# An antibody Fv against a heavy-metal-associated domain

We start with an antibody Fv whose two chains both reach the target, a heavy-metal-associated domain-containing protein from Eubacteriales. Nothing here has been assayed: the structures and all effects on binding are model predictions.

The target sequence: MHRVHYRIDGLINNHSKTHLKNALNKIQGVKMVNVDLERGSVEVGFDESTNATQIKNTITDTGFTILDG

The starting Fv: VH: QVQLVQSGAEVKKPGASVKVSCKASGYTFTRSNIHWVRQAPGQGLEWMGTIAGRSGKTNYAQKFQGRVSMTRDTSTSTVYMELSSLRYEDTAVYYCARYTSEKVKVGGRYVLEEKTYWGQGTLVTVSS VL: QSVLTQPASVSGSPGQSITISCTGTSSDVELFDFASWYQQHPGKAPKLMIYEVSKRPSGVSSRFSGSKSGNTASLTISGLQAEDEADYYCFSFDGPNRLVFGGGTKLTVL

The two are predicted to dock like this:
């Protein structure tokens, strides 16, 4: 199980949280998506079916900005 | 305590530009987005776009793409909306608004509740 | 490019219940799971009455309730009062931090 953690600009309400979780959960190999609205962060657990690059691309393609991580 | 205070009313000629400010206080500016919504006399609410407080990333409604520019200054906690090539139909009240999740205390427990905060509105009149 | 359609007006008598509909043209489930309602009195900024279909913010009367079925969200006001006379807008999100508003409904209390 691999994990990545990103600080995200645009995570400010329940809709943005749900929208991001739904987009990430569609990726084959994603096993866990944990969004923290208060911190503005997401943690993603994934297996060998995907990789960090695909996860980052999905975050940005969905309309969010990765701040660091 | 959250406040959005907008700049004063403006009268502009067709073809000019207007820049409306919205100063935010009472929350962490970089943890929130500001929406701009206008309302022409006797008409409904119209979303113009949104700007992120931290990154400055914008999302504009298609109708305003190319005419609207939203910026922010994190040091003064202020967002700006500039609308160019003004037309008579741009006469409206322009609002800045914040829509966010906040912890509120309900029955001795904290729950997340969606909250909205609106500026007082800025009348922009386009006339010859 | 989502569109939310509301009736232009509705009316009711004090003490009655009324329902305002908000129908979308999108199949986007998130649009209708996050259907929300503003109340706006003349000359004032909108006030959030319902969010996420049926949730009421603190300080909003329980006379206001929300529901959805398929592509239609509904706002119901029970025990109608004169001060409920206002414009009502449904809205939701058409993408992260993108708003979409219905055209608004004028409620008249007779």
């Amino acid at each position: 199980m691999h994990r990545v953690h990103y600080r995200i600009d645009g995570l400010i309400n329940n809709h943005s949280k749900t929208h991001l979780k739904n987009a990430l959960n569609k990726i084959q190999g994603v096993k866990m998506v944990n969004v923290d609205l208060e911190r503005g962060s997401v943690e993603v657990g994934f297996d060998e079916s995907t990789n960090a690059t695909q996860i980052k691309n999905t975050i940005t393609d969905t309309g969010f900005t990765i701040l660091d991580g | 305590q959250v406040q959005l205070v907008q700049s004063g009313a403006e009268v502009k000629k067709p073809g000019a530009s207007v820049k409306v400010s919205c100063k935010a206080s009472g929350y962490t500016f970089t943890r929130s987005n500001i929406h701009w919504v206008r309302q022409a006399p006797g008409q409904g609410l119209e979303w113009m776009g949104t700007i992120a407080g931290r990154s400055g990333k914008t999302n504009y409604a298609q109708k305003f793409q190319g005419r609207v520019s939203m910026t922010r200054d994190t040091s003064t906690s202020t967002v700006y909306m500039e609308l160019s090539s003004l037309r008579y139909e741009d006469t409206a009240v322009y609002y800045c608004a914040r829509y966010t999740s906040e912890k509120v205390k309900v029955g001795g427990r904290y729950v997340l509740e969606e909250k909205t905060y609106w500026g007082q509105g800025t009348l922009v009149t386009v006339s010859s | 490019q989502s569109v939310l359609t509301q009736p232009a007006s509705v009316s009711g008598s004090p003490g009655q219940s009324i329902t305002i509909s908000c129908t979308g043209t999108s199949s986007d489930v998130e649009l209708f799971d996050f259907a929300s309602w503003y109340q706006q009195h003349p000359g004032k900024a909108p006030k959030l009455m319902i969010y996420e279909v049926s949730k009421r913010p603190s300080g909003v009367s329980s006379r206001f309730s929300g529901s959805k079925s398929g592509n239609t969200a509904s706002l119901t006001i029970s025990g109608l009062q004169a001060e409920d006379e206002a414009d009502y807008y449904c809205f939701s999100f058409d993408g992260p931090n993108r708003l979409v508003f219905g055209g608004g409904t004028k409620l008249t209390v007779l």

Numbering runs sequentially along each chain. The heavy chain mostly meets target loops, around Asp9, Ile12 and Glu38, while the light chain lies against the helix carrying target Asn14, His15 and His19. This design is our first lead.

## Heavy-chain arginine 54 to histidine, light-chain asparagine 97 to glutamate

Swap these in and we get a weaker predicted binder. Heavy-chain His54 still rests on target Leu67 and removes a positive charge near target Arg7, which ought to help. Light-chain Glu97 only grazes target Gly10, so the contacts leave the loss unexplained.

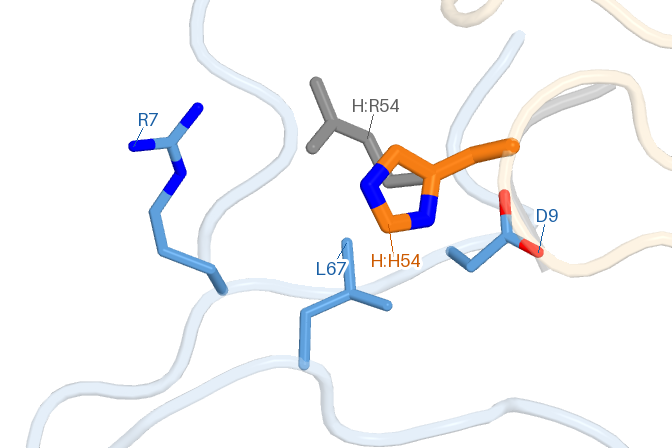
Heavy-chain arginine 54 (gray) to histidine (orange), with target Arg7, Asp9 and Leu67 (blue). Here and below, any dashes link polar atoms that lie close in one sampled model; the text counts only contacts that most of the models share.

## Light-chain glycine 95 and asparagine 97 to aspartate

Judged against the current lead, this pair lowers predicted binding. Neither aspartate finds a firm partner, and heavy-chain Ser55 loses its backbone hydrogen bond to target Asp9. Unpaired acids may be costly here, since they give up water for little return.

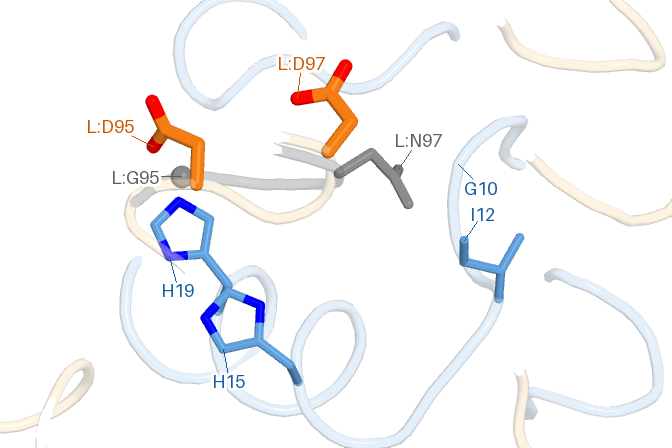
Aspartates at light-chain 95 and 97, with target Gly10, Ile12, His15 and His19.

## Heavy-chain glutamate 114 and light-chain glutamate 52 to aspartate

This mutant is predicted to bind worse. Heavy-chain Asp114 gains a hydrogen bond to target Asn14, but light-chain Asp52, one carbon shorter than before, loses its own. Heavy-chain Thr100 and Ser101 also lose their bonds to the target's Ile12 backbone.

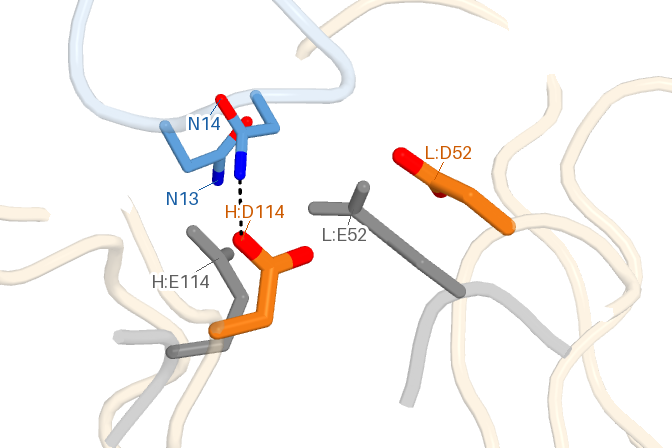
Aspartates at heavy-chain 114 and light-chain 52, with target Asn13 and Asn14.

## Heavy-chain alanine 52 to methionine, tyrosine 99 to isoleucine

The prediction here: likely tighter than the current lead. Heavy-chain Met52 lies against target Asp9, which alanine hardly reached. Heavy-chain Ile99 gives up tyrosine's packing on target Asn13, and heavy-chain Glu114 now hydrogen-bonds to that residue. These gains may outweigh several hydrogen bonds lost elsewhere. We carry both changes forward.

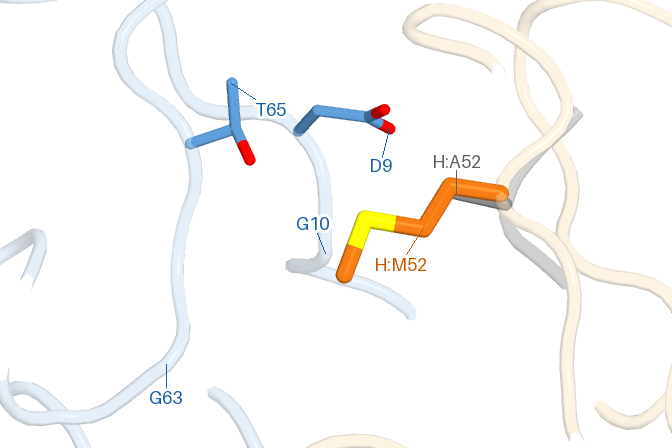
Heavy-chain alanine 52 to methionine, with target Asp9, Gly10, Gly63 and Thr65.

## Heavy-chain arginine 54 to glutamine, light-chain phenylalanine 34 to isoleucine

Make these changes and predicted binding weakens. Heavy-chain Gln54 adds a backbone hydrogen bond to target Asp9. But light-chain Phe34 spanned target Asn14, His15 and Thr18, and isoleucine keeps only His15. Losing the ring's broad face is a plausible cost.

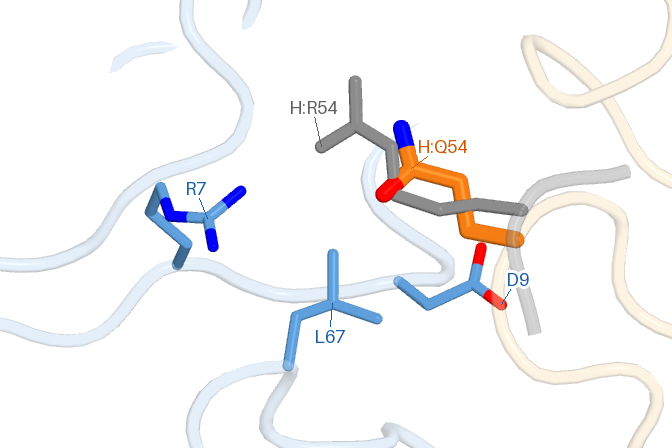
Heavy-chain arginine 54 to glutamine, with target Arg7, Asp9 and Leu67.

## Heavy-chain leucine 112 and light-chain asparagine 97 to methionine

Against the current lead, these leave predicted binding about the same. Heavy-chain 112 loses faint contact with target Asn14 and Leu37, while light-chain 97 begins to brush target Gly63. Both seem peripheral, and we keep the lead.

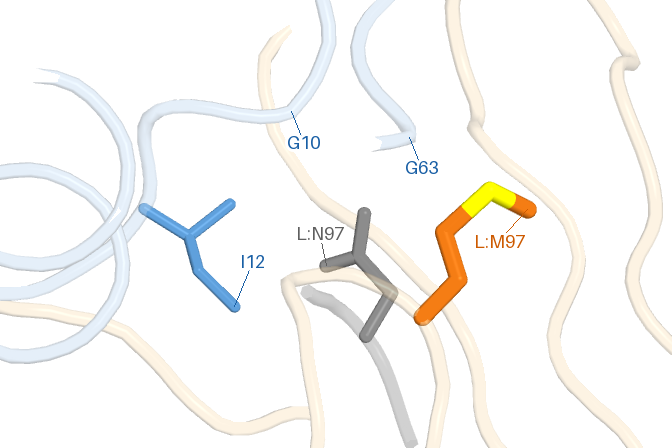
Light-chain asparagine 97 to methionine, with target Gly10, Ile12 and Gly63.

## Heavy-chain arginine 31 to tyrosine, light-chain glycine 95 to arginine

This mutant is expected to bind about as well. Heavy-chain 31 loses a hydrogen bond to the target's Glu38 backbone, while light-chain Arg95 only skims target His15. New contacts with target Gly10 may compensate. The lead stays.

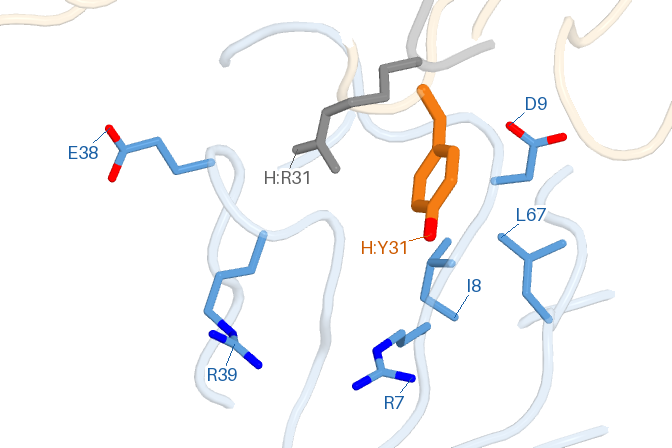
Heavy-chain arginine 31 to tyrosine, with target Arg7, Asp9, Glu38 and Arg39.

## Light-chain phenylalanine 93 to glycine

Our forecast: likely far looser than the current lead. The phenylalanine lay against target His15, and glycine has no side chain to take its place. This lone change suggests that covering the histidine matters greatly, though glycine may also loosen the loop.

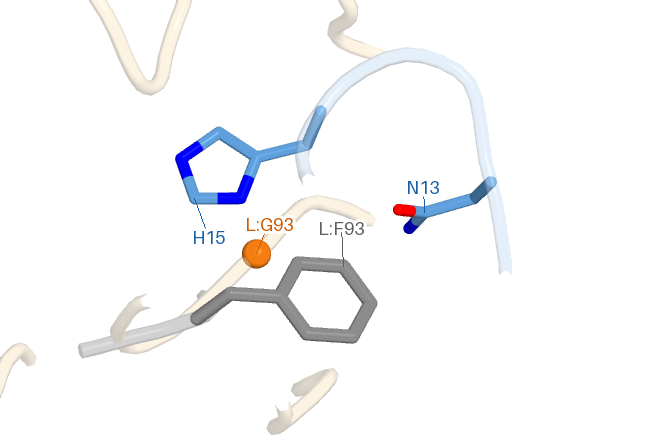
Light-chain phenylalanine 93 to glycine, with target Asn13 and His15.

## Light-chain proline 96 to tyrosine

Put in tyrosine and the modelled binder ends up weaker. Proline sat against target Gly63 and Phe64, whereas tyrosine makes no lasting contact. Proline's compact, rigid ring probably suits this spot and helps shape the loop.

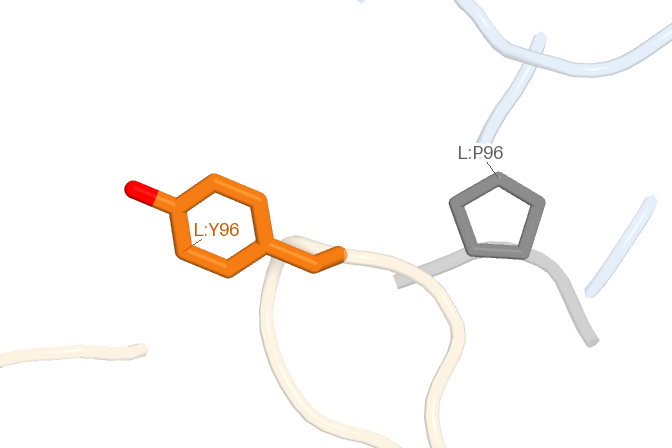
Light-chain proline 96 to tyrosine, with the old binder overlaid on the new pose and no target residue near enough to draw.

## Heavy-chain lysine 57 to glycine, light-chain glutamate 30 to aspartate

Relative to the current lead, these diminish predicted binding. Light-chain Glu30 hydrogen-bonded to target His15, His19 and Asn22, and the shorter aspartate makes none of those bonds. Heavy-chain Lys57 had only glancing contacts to lose, so reach at light-chain 30 is the likelier problem.

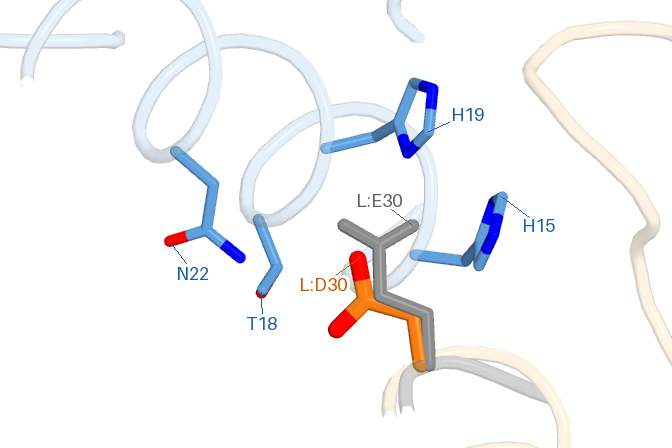
Light-chain glutamate 30 to aspartate, with target His15, Thr18, His19 and Asn22.

## Heavy-chain lysine 103 to glutamine

The glutamine mutant binds worse in the model. Lysine formed a salt bridge with target Glu38, and neutral glutamine finds no stable contact. The charge pair evidently contributes.

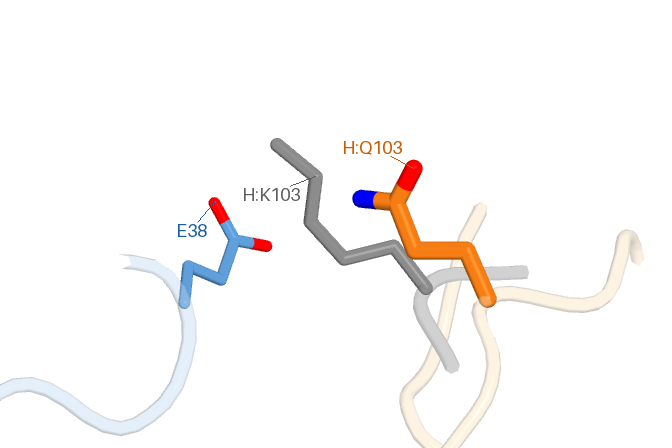
Heavy-chain lysine 103 to glutamine, with target Glu38.

## Heavy-chain methionine 52 to glycine, light-chain phenylalanine 93 to leucine

The computed outcome: likely looser than the current lead. Heavy-chain Gly52 gives up the packing on target Asp9. Light-chain Leu93 still meets target His15 and adds Ile12, but lacks a flat aromatic face. Either change could be responsible.

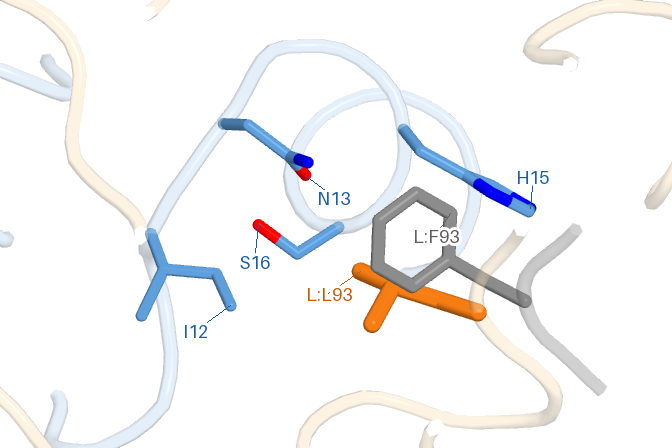
Light-chain phenylalanine 93 to leucine, with target Ile12, Asn13, His15 and Ser16.

## Heavy-chain arginine 54 to alanine, light-chain phenylalanine 93 to tyrosine

Swap these in and we have a stronger predicted binder. Heavy-chain Ala54 keeps contact with target Asp9 and Leu67 without placing a like charge beside Arg7. Light-chain Tyr93 keeps a ring on target His15 and adds a hydrogen bond to Asn13. Both seem useful, though earlier pairs that removed this arginine fared worse, and we cannot divide the credit. This becomes the current lead.

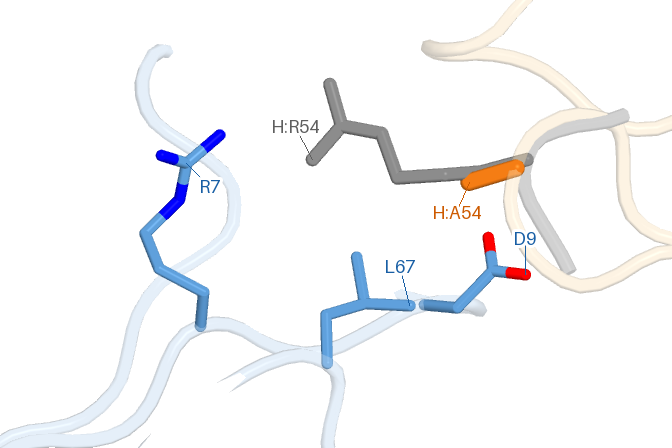
Heavy-chain arginine 54 to alanine, with target Arg7, Asp9 and Leu67.

## Heavy-chain serine 55 to tyrosine, serine 101 to asparagine

Compared with the current lead, this pair reduces predicted binding. Heavy-chain 55 loses both hydrogen bonds to target Asp9, and heavy-chain 101 loses both to Ile12. The larger residues make other contacts, but apparently cannot replace the serines' close fit.

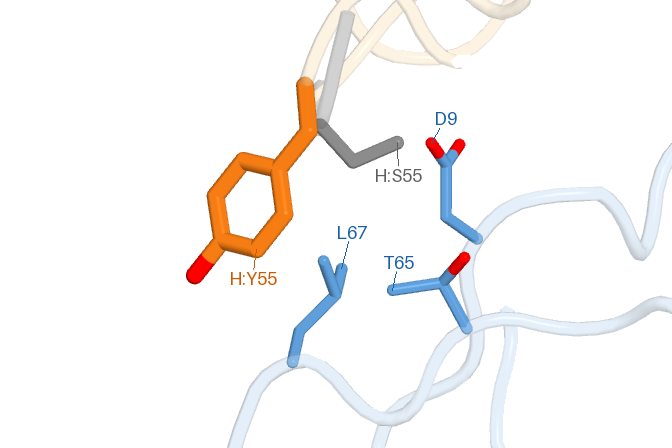
Heavy-chain serine 55 to tyrosine, with target Asp9, Thr65 and Leu67.

## Heavy-chain serine 101 to glutamate, light-chain phenylalanine 34 to asparagine

This mutant is predicted to bind far worse. Heavy-chain Glu101 keeps the backbone pairing with target Ile12, but brings a charge against Asn13 and Asn14. Light-chain Asn34 hydrogen-bonds to target His15 while abandoning Asn14 and Thr18. Both mutants lacking this phenylalanine fall behind, although neither isolates it.

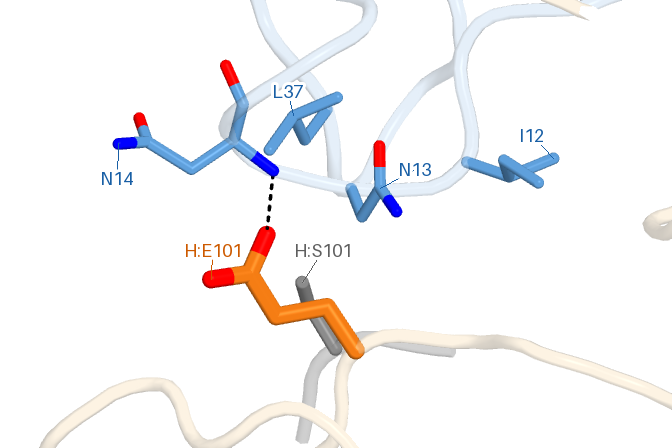
Heavy-chain serine 101 to glutamate, with target Ile12, Asn13, Asn14 and Leu37.

## Heavy-chain threonine 116 to serine

The prediction: likely on par with the current lead, which we keep. Neither residue holds any contact with the target, so the lost methyl group seems to matter little.

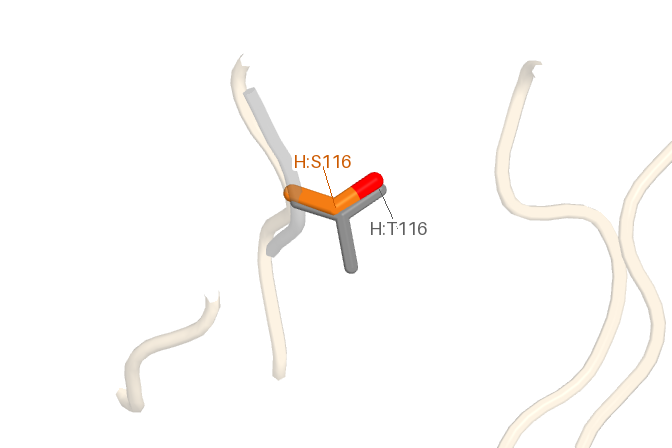
Heavy-chain threonine 116 to serine, with no target residue near enough to draw.

## Heavy-chain asparagine 33 to serine

Bring in serine and predicted binding strengthens. Asparagine pressed against target Ile12, whereas serine only brushes Gly10 and Ile12, and heavy-chain Ala54 gains a backbone hydrogen bond to target Asp9. Perhaps the smaller side chain lets the target loop settle closer. We keep this change.

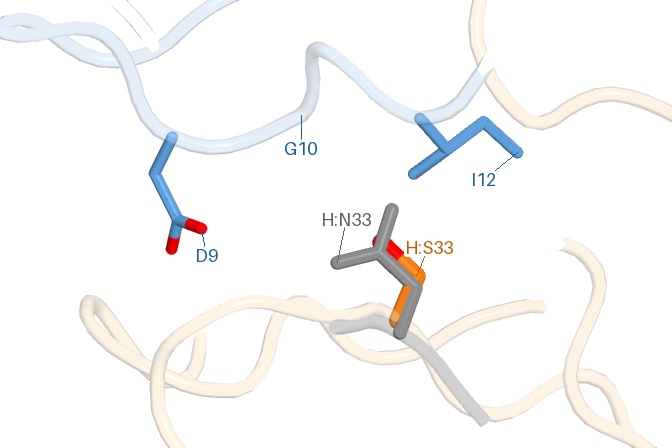
Heavy-chain asparagine 33 to serine, with target Asp9, Gly10 and Ile12.

## What this target wants

That mutant is our best design: VH: QVQLVQSGAEVKKPGASVKVSCKASGYTFTRSSIHWVRQAPGQGLEWMGTIMGASGKTNYAQKFQGRVSMTRDTSTSTVYMELSSLRYEDTAVYYCARITSEKVKVGGRYVLEEKTYWGQGTLVTVSS VL: QSVLTQPASVSGSPGQSITISCTGTSSDVELFDFASWYQQHPGKAPKLMIYEVSKRPSGVSSRFSGSKSGNTASLTISGLQAEDEADYYCFSYDGPNRLVFGGGTKLTVL

It carries heavy-chain Ser33, Met52, Ala54 and Ile99, plus light-chain Tyr93. It is predicted to bind far better than the start, with a confidently modelled interface.

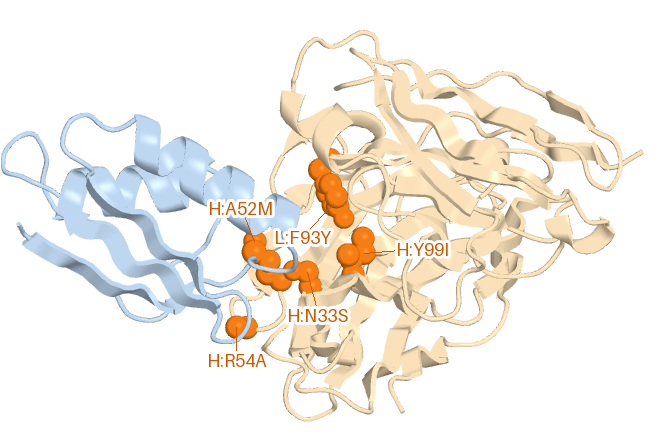
The final complex, with the target pale blue, the binder pale orange and the changed side chains as orange spheres.

Along the target's helix, the predictions favor aromatic rings at light-chain 34 and 93 to cover target His15, with tyrosine at 93 also bonding to Asn13. They favor full-length glutamates at light-chain 30 and 52, reaching the target's histidines and Asn14 respectively, and proline at light-chain 96 against target Phe64.

Along the target's loops, they favor small residues at heavy-chain 33, 54, 55 and 101, leaving room for hydrogen bonds to target Asp9 and Ile12. Heavy-chain Met52 adds packing on Asp9, and heavy-chain Lys103 supplies the positive partner for target Glu38.

They argue against stripping those rings, shortening those glutamates, enlarging the serines at heavy-chain 55 and 101, or adding unpaired acids at light-chain 95 and 97. The firmest evidence is at light-chain 93 and 96 and heavy-chain 33 and 103, where single changes shift predicted binding; the other preferences are inferred from paired changes.